# Antibody Fv variants against the N-terminal Ras-GEF domain of human Rap guanine nucleotide exchange factor 2

Target sequence: KGHIVIKGTSERLTMHLVEEHSVVDPTFIEDFLLTYRTFLSSPMEVGKKLLEWFNDPSLRDKVTRVVLLWVNNHFNDFEGDPAMTRFLEEFENNLEREKMGGHLRLLNIACAAK

Starting Fv: VH: QVQLVQSGAEVKKPGASVKVSCKASGYTFTNNYIHWVRQAPGQGLEWMGRILPYDGYTKYAPRLQDRVTMTRDTSTSTVYMELSSLRSEDTAVYYCARQKNFHEIDYWGQGTTVTVSS VL: DVVMTQSPLSLPVTLGQPASISCKSSQSLLDPYVRFLIHWFQQRPGQSPRRLIYKGSNRASGVPDRFSGSGSGTDFTLKISRVEAEDVGVYYCMQATMRPWTFGQGTRLEIK

This is the structural model for those sequences.
């Protein structure tokens, strides 16, 4: 059915955020962040995957880069949405736990610049 | 107009607990963190922690985390701060304050004086 | 924790004269946008704190234009161009760069 196909495609597109590419498409992350609402119902669907993937050390740096780009370039996804406020708190907790203070400061600066 | 109205002054003995309330109005209660900040007599401001009323999530200052509990009641738009095992050093004015966005505090409650004395 | 050090701690000023309050951060900051995470609060006698300057230089609603904030790196300044009697109180800077958020010790402004 259409919903099943769309759901499978959305999971594959979301997984692509953290996949290794031989030629990393420098615009894929931005294109995903611009278009994910056409196949995902809320920003928190992306947020849940990013929180899950952060727990894998091999994905951690890429996930953190995605979050920083999301805040820097698509901040409207966070404004006025308490679920996304909670996502950022949890991601900050993860950065603290992993002693990634430099990334935490960058995230705070990105939020503050808005 | 955003308002944060706190409960009245309390006098407690060492070892007791105190629970201070902060009732919010003028905005969507669940959307913003509420912080608790205290001020001992003649001293500056000390951050105690914050609560997000959306889901009740809390983050406490490490020095206080063993003794502080923050809760909320969304039906009354009220947050609570409870501090246990009180000591004379806990004598202070306790403020609730609203977080406007991810890093700003914009409105403060009127303060609640808690006095801990034998 | 990030330590915010204010100077002076006590600032007697003659009415109509300028005042300047310094706030220094204990962390070496490399990003020029860190000023967005620095805020100033005013606490008049017997009152709760109120927002005065946010994001380093923006005046909160109802704050007269004689108040201004500036700075970058580790050094931030609150200036009052012409002190008035209503400006008496304690001024606090606050940093939101790292958790826990921390305040300076306060600067008590008083009229000579």
């Amino acid at each position: 059915k259409g919903h099943i196909v769309i759901k499978g495609t959305s999971e594959r597109l979301t997984m692509h955020l953290v996949e290794e590419h031989s030629v990393v498409d420098p615009t894929f992350i931005e294109d995903f962040l611009l278009t994910y609402r056409t196949f995902l119902s809320s920003p928190m669907e992306v947020g849940k995957k990013l929180l899950e993937w952060f727990n894998d050390p091999s994905l951690r740096d890429k996930v953190t880069r995605v979050v920083l780009l999301w805040v820097n370039n698509h901040f409207n996804d966070f404004e006025g949405d308490p679920a996304m406020t909670r996502f950022l708190e949890e991601f900050e907790n993860n950065l603290e736990r992993e002693k990634m203070g430099g990334h935490l400061r960058l995230l705070n600066i990105a939020c503050a610049a808005k | 107009q955003v308002q944060l109205v706190q409960s009245g002054a309390e006098v407690k003995k060492p070892g007791a607990s105190v629970k201070v309330s902060c009732k919010a109005s003028g905005y969507t209660f669940t959307n913003n963190y509420i912080h608790w900040v205290r001020q001992a007599p003649g001293q500056g401001l000390e951050w105690m922690g914050r609560i997000l009323p959306y889901d009740g999530y809390t983050k406490y200052a490490p020095r206080l985390q063993d003794r502080v509990t923050m809760t909320r009641d969304t039906s009354t738009s009220t947050v609570y701060m409870e501090l246990s095992s009180l000591r004379s050093e806990d004598t202070a004015v306790y403020y609730c304050a609203r977080q406007k966005n991810f890093h700003e505090i914009d409105y403060w409650g009127q303060g609640t004086t808690v006095t801990v004395s034998s | 924790d990030v330590v915010m050090t204010q100077s002076p701690l006590s600032l007697p000023v003659t009415l109509g004269q300028p005042a300047s309050i310094s706030c220094k951060s204990s962390q070496s900051l490399l990003d020029p946008y860190v000023r967005f995470l620095i805020h100033w609060f005013q606490q008049r006698p017997g009152q709760s704190p109120r927002r005065l300057i946010y994001k380093g230089s923006n005046r909160a609603s109802g704050v007269p234009d004689r108040f201004s904030g500036s700075g970058s790196g580790t050094d931030f300044t609150l200036k009052i161009s012409r002190v008035e009697a209503e400006d008496v109180g304690v001024y606090y800077c606050m940093q939101a760069t790292m958790r826990p958020w921390t305040f300076g010790q306060g600067t008590r402004l008083e009229i000579k």

The site was a mostly helical surface running from F75 to K114. It included a hydrophobic patch (F75, F78, L88, C111), an acidic stretch (E89, E92, E96), the basic residues R86 and R105, and a nonpolar strip (I109, A112, A113). Target residues appear without a prefix, while binder residues carry H: or L: for the heavy or light chain and are numbered sequentially along each.

All structures and binding outcomes here were computed, not measured. Each design was built on and compared with the template, meaning the best design up to that point.

Design 1. L:L29D replaced a CDR-L1 leucine that lay against R105. Bearing this substitution, the binder was predicted to bind the target more strongly. The aspartate kept the contact and added a salt bridge to R105, so pairing the arginine with an opposite charge was the likely benefit. This design became the template.

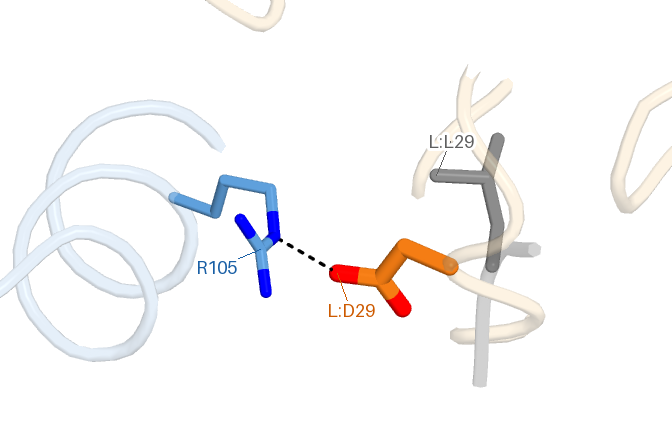
L:L29D beside R105, with the old side chain gray, the new one orange and target residues blue. Only one of the repeated predictions is pictured each time, with dashes for its possible hydrogen bonds; the discussion ignores those that don't recur across predictions.

Design 2. L:K55I and L:T97S changed a CDR-L2 lysine that hydrogen-bonded to the backbone of A112 and K114, and a CDR-L3 threonine whose backbone bonded to N108. Predicted affinity showed a steep decline from the template. L:S97 retained its bond, whereas L:I55 only rested against A112. Isoleucine cannot donate a side-chain hydrogen bond, which may explain the loss, but neither substitution was tested alone.

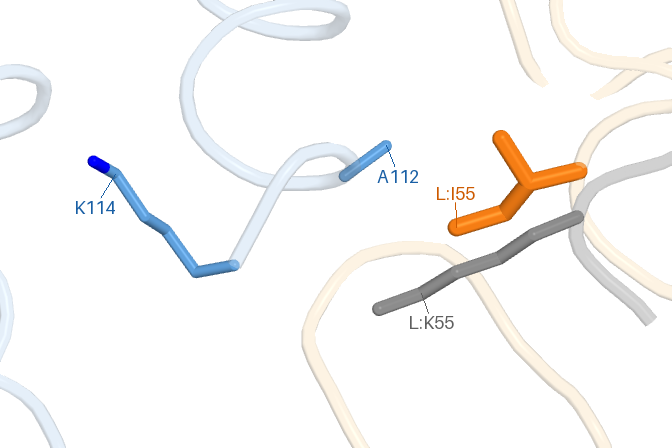
L:K55I with target residues A112 and K114.

Design 3. H:Y33H altered a CDR-H1 tyrosine that contacted T85 and E89 and hydrogen-bonded to the latter. In the model, it probably made no difference to binding. Histidine preserved the hydrogen bond but gave up the packing, suggesting that the full tyrosine ring was dispensable.

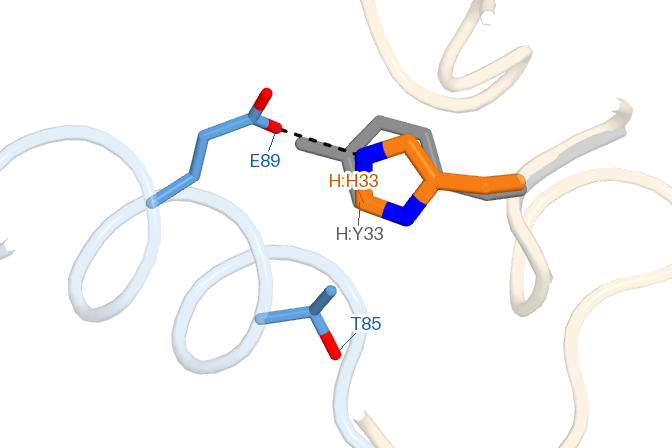
H:Y33H with target residues T85 and E89.

Design 4. H:L52R and H:H103F replaced a CDR-H2 leucine lying on T85 and R86 and a CDR-H3 histidine touching A112. Together they pushed predicted binding sharply downward. The complex could not be modelled reliably, so no new contacts could be read. Arginine next to R86 may have been repelled, although the phenylalanine could also have contributed.

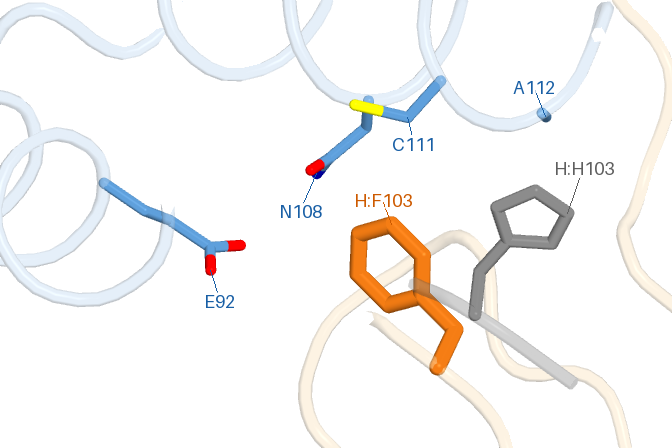
H:H103F with target residues E92, N108, C111 and A112.

Design 5. L:D31H exchanged a CDR-L1 aspartate that sat against I109. With this substitution, the binder was expected to bind with about unchanged strength. Histidine met I109 as well, and the bond from L:K55 to the K114 backbone was lost. A negative charge seemed unnecessary beside this nonpolar residue.

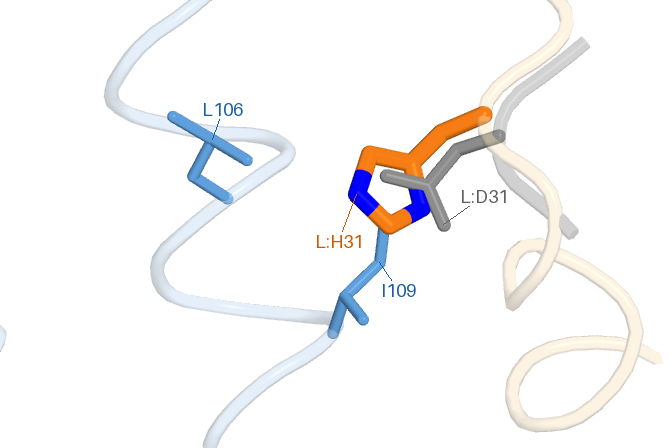
L:D31H with target residues L106 and I109.

Design 6. H:Y54F and L:M98E changed a CDR-H2 tyrosine covering P82 and A83 and a CDR-L3 methionine touching R105. Computed affinity showed no real departure from the template. Phenylalanine made the same contacts without the hydroxyl, and glutamate added a salt bridge to R105. With L:D29 already paired to that arginine, another acid may have had little to offer.

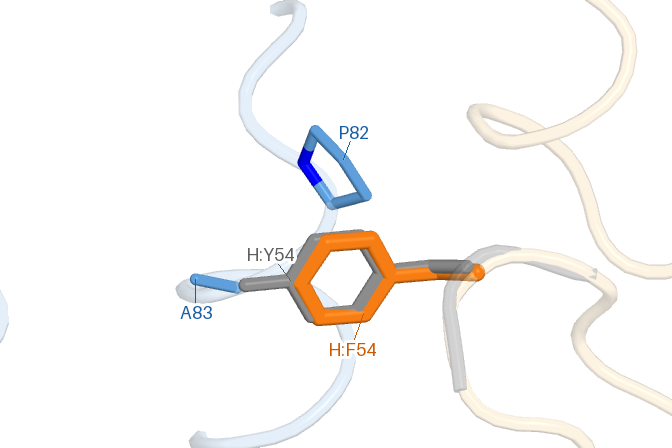
H:Y54F with target residues P82 and A83.

Design 7. L:Q27W replaced a CDR-L1 glutamine that only grazed R105. The prediction was that it probably impaired binding. Tryptophan lay against R105 and L:R35 reached I109 and A113, but packing was lost between H:Y33 and E89, H:L52 and T85, and H:F102 and C111. The bulky ring may have shifted the Fv, adding light-chain contact at the heavy chain's expense.

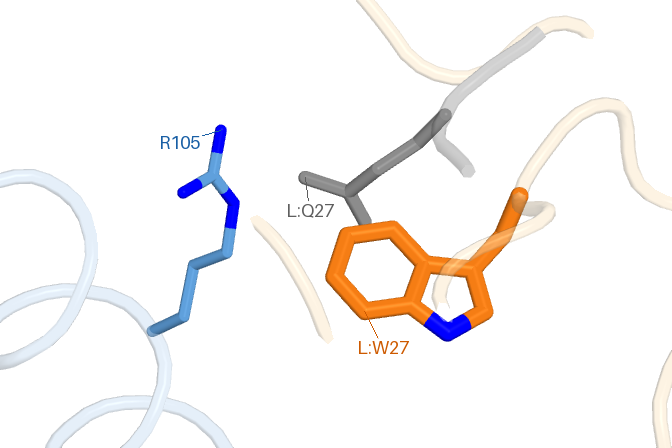
L:Q27W with target residue R105.

Design 8. H:T30L changed a CDR-H1 threonine at the rim, in marginal contact with P82. It moved predicted binding essentially nowhere. Leucine was just as peripheral, so its added hydrophobic surface presumably found nothing to bury against.

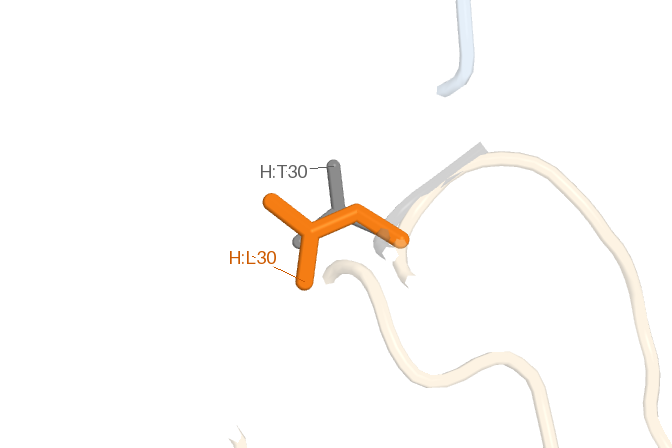
H:T30L, with no target residue near enough to be drawn.

Design 9. H:T30V put valine in place of the same threonine near P82. The resulting binder was predicted to hold the target about as strongly as the template. Valine also scarcely reached P82, and some contacts shifted elsewhere. Taken with the leucine variant, this suggested that the position contributed little.

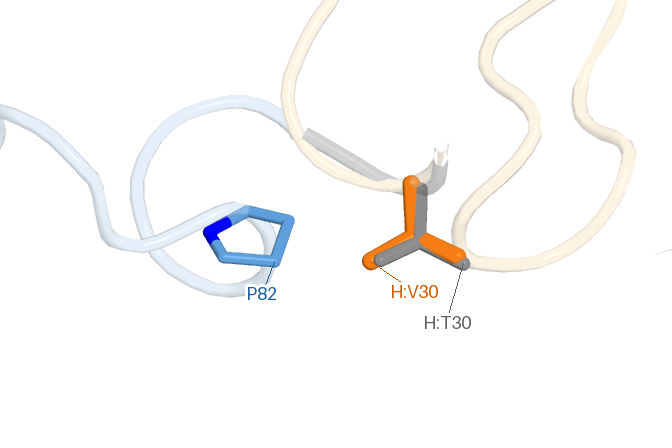
H:T30V with target residue P82.

Design 10. H:R50N removed a CDR-H2 arginine that formed a salt bridge with E89. Modelled affinity declined from the template. The shorter, neutral asparagine hardly reached E89, and H:Y33 lost its hydrogen bond to that residue too. New bonds from H:H103 to E92 and N108 did not compensate, which pointed to a need for a long, positive side chain here.

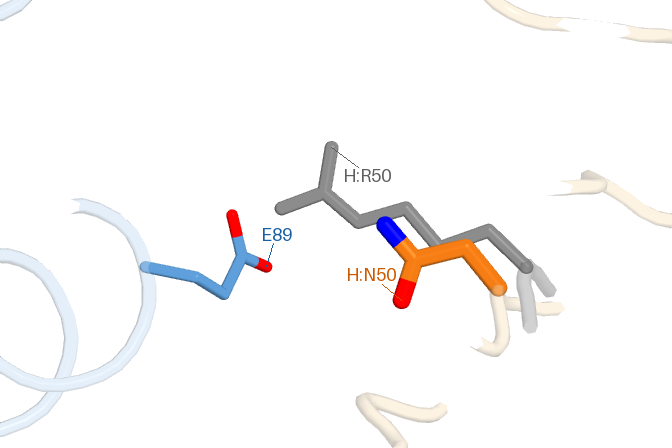
H:R50N with target residue E89.

Design 11. H:H103Y and L:M98W replaced the histidine on A112 and the methionine on R105. According to the model, the pair probably weakened binding. Tyrosine hydrogen-bonded to E92 and N108 and lay against N108, C111 and A112, but tryptophan found no lasting contact, and heavy-chain packing on P82, T85 and E89 was reduced. Either larger ring could have disturbed the overall fit, despite the local gains.

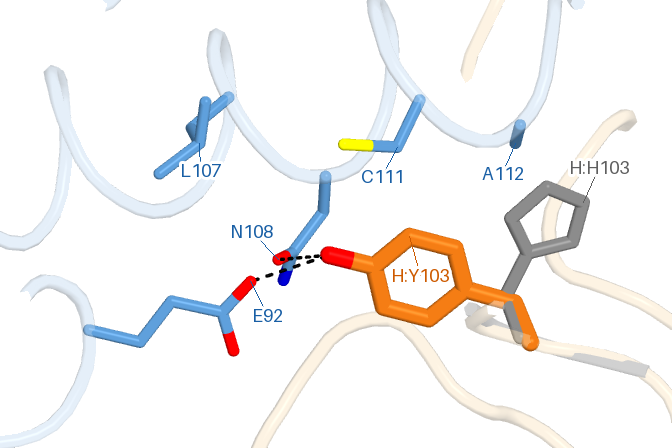
H:H103Y with target residues E92, L107, N108, C111 and A112.

Design 12. L:R99N changed a CDR-L3 arginine that formed salt bridges with E89, E92 and E96 and a hydrogen bond with N93. It left predicted binding basically where it was. Asparagine bonded to E96, while H:K59 picked up N93 and H:H103 picked up E92 and N108. These neighbors may have made up for the lost salt bridges.

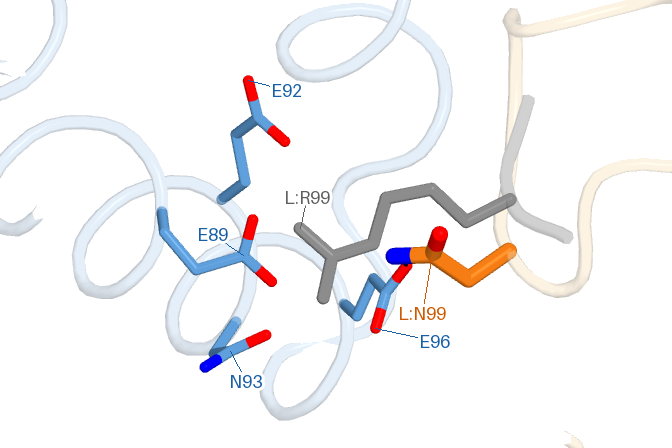
L:R99N with target residues E89, E92, N93 and E96.

Design 13. L:L37Y replaced a CDR-L1 leucine nestled against N108, I109 and A112. Carrying it, the binder was predicted to bind less strongly. Tyrosine still contacted I109 and A112 and bonded to the I109 backbone, but it left N108, and packing elsewhere on T85, E89 and R105 was lost. The ring was probably too large for the space that leucine filled.

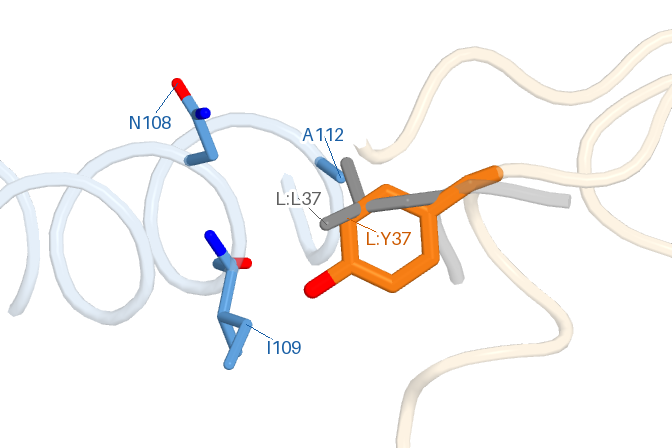
L:L37Y with target residues N108, I109 and A112.

Design 14. H:Y33L and L:D31N changed the tyrosine that touched T85 and bonded to E89, and the aspartate beside I109. Predicted affinity showed a slight improvement over the template. Leucine rested on E89 without a hydrogen bond, asparagine only brushed L106 and I109, and L:R99 lost its salt bridge to E96. These contacts did not explain the gain, and neither substitution could be credited alone. Both were carried into the new template.

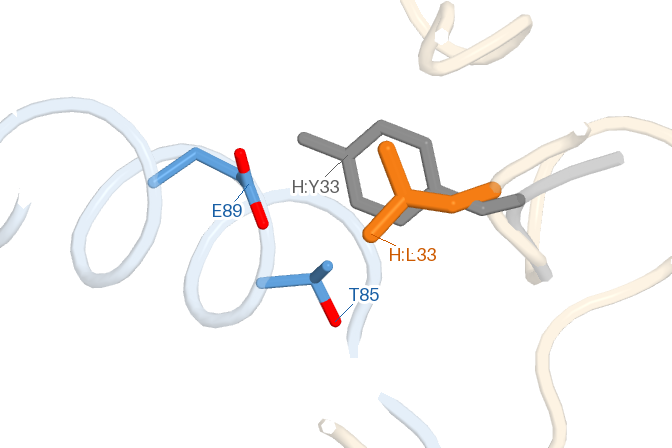
H:Y33L with target residues T85 and E89.

Design 15. L:F36L exchanged a CDR-L1 phenylalanine that lay on A113. It probably had no effect on binding, as modelled. Leucine made no persistent target contact, while hydrogen bonds appeared elsewhere, to R105 and to the backbone of E89 and K114. The ring's contribution was apparently small or readily offset.

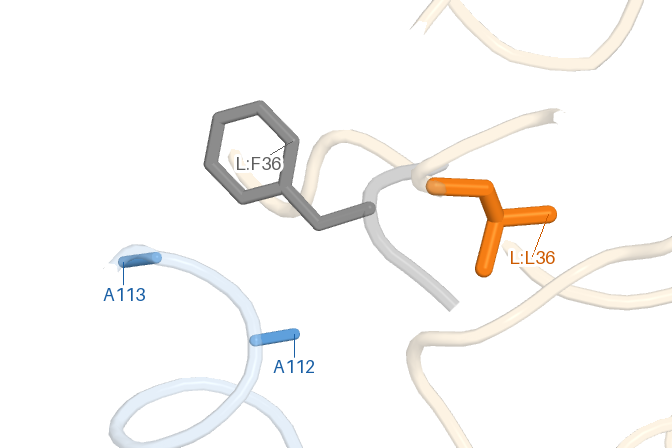
L:F36L with target residues A112 and A113.

Design 16. L:R99S replaced the arginine that, in this template, paired with E89 and E92 and bonded to N93. The substitution nudged predicted binding slightly upward. Serine made only glancing contact with E96, so new contacts did not account for the result. Since asparagine had also been tolerated, the arginine's salt bridges may have barely repaid the cost of desolvating and ordering it. This design became the template.

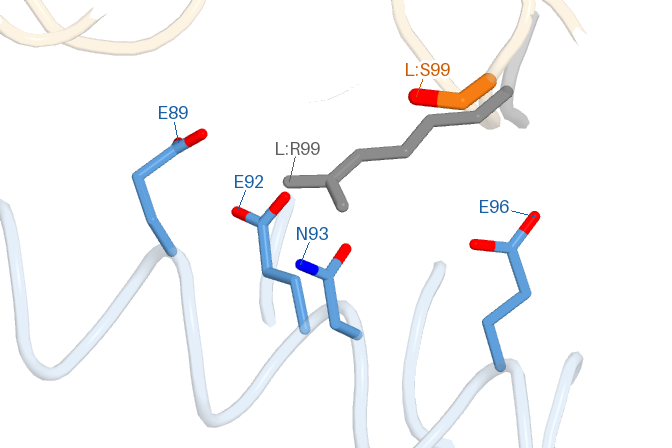
L:R99S with target residues E89, E92, N93 and E96.

Design 17. H:Y57H and H:F102Q changed a CDR-H2 tyrosine that lay along R86, E89 and E90 and bonded to N93, and a CDR-H3 phenylalanine seated among F75, F78, L88 and C111. Computed affinity fell below that of the template. Histidine bonded to R86 but lost E90 and N93, while glutamine kept only L88 and C111. A polar amide in the hydrophobic patch was a plausible cause, though the two effects were not separated.

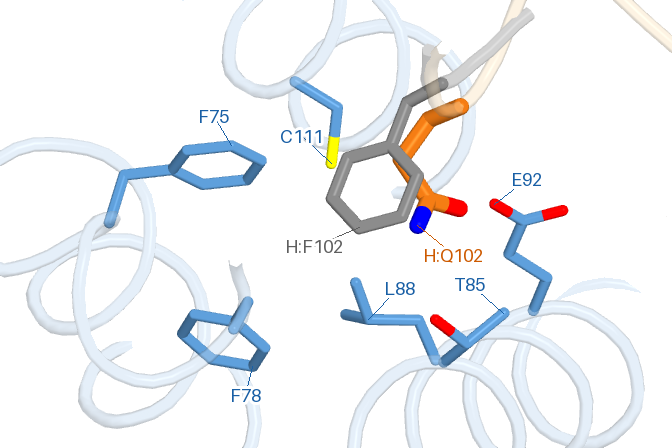
H:F102Q with target residues F75, F78, T85, L88, E92 and C111.

Design 18. H:L52E and L:V34W replaced the leucine on T85 and R86 and a CDR-L1 valine that just reached I109. The pair probably impaired binding severely, by the prediction. No dependable binding pose emerged, so the contacts offered no explanation. A charge in place of the packed leucine, the bulk of tryptophan, or both may have been responsible.

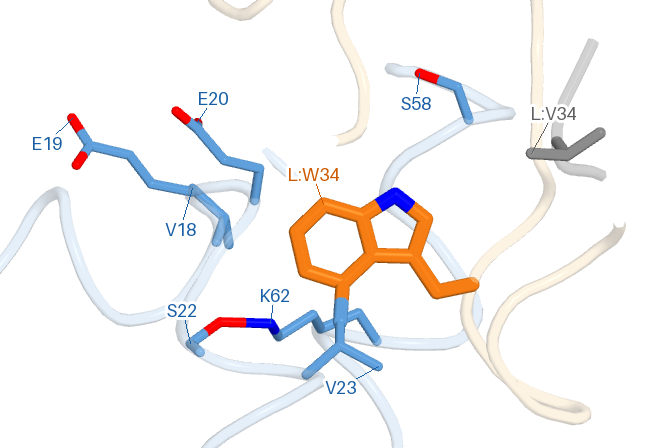
L:V34W, with the old binder laid onto the new pose and target residues V18, E19, E20, S22, V23, S58 and K62 drawn.

The best design overall was design 16, which carried H:Y33L, L:L29D, L:D31N and L:R99S. Its predicted binding was far better than that of the starting Fv, and its interface was modelled with confidence.

Final Fv: VH: QVQLVQSGAEVKKPGASVKVSCKASGYTFTNNLIHWVRQAPGQGLEWMGRILPYDGYTKYAPRLQDRVTMTRDTSTSTVYMELSSLRSEDTAVYYCARQKNFHEIDYWGQGTTVTVSS VL: DVVMTQSPLSLPVTLGQPASISCKSSQSDLNPYVRFLIHWFQQRPGQSPRRLIYKGSNRASGVPDRFSGSGSGTDFTLKISRVEAEDVGVYYCMQATMSPWTFGQGTRLEIK

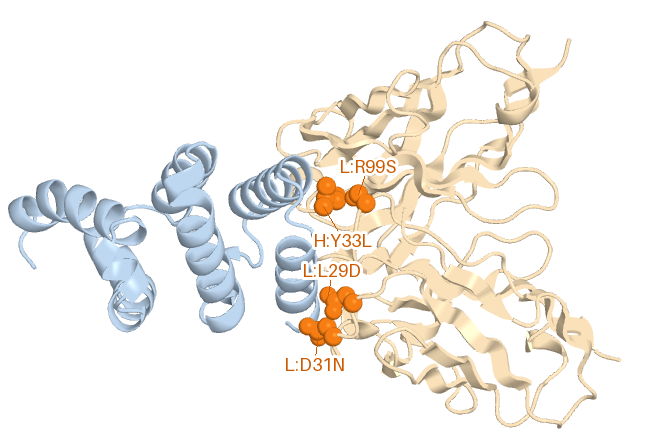
The whole final complex, with the target pale blue, the binder pale orange and side chains that differ from the start as orange spheres.

Against this target, the predictions favored a hydrophobic center with selected charge pairs around it. H:F102 supplied an aromatic ring for the patch of F75, F78, L88 and C111, while leucines suited H:52, on T85 and R86, and L:37, on N108, I109 and A112. Aromatic rings at H:54 and H:57 covered the helix from P82 to N93. The best-supported charges were an acid at L:29 facing R105 and an arginine at H:50 facing E89 and E92. H:D55 paired with R86 and H:K59 with E96, though neither was varied.

Not every polar contact was worth keeping. The predictions slightly favored a small, neutral serine over arginine at L:99, accepted leucine at H:33, and tolerated the changes tried at H:30, L:31 and L:36. They argued against shortening H:R50 to a neutral residue and against large aromatics at L:27 or L:37, where local gains came with losses elsewhere. On the weaker evidence of paired substitutions, they also disfavored a charge at H:52, a polar residue at H:102, larger rings at H:103, tryptophan at L:34 or L:98, and removal of the L:K55 hydrogen bonding to the target backbone.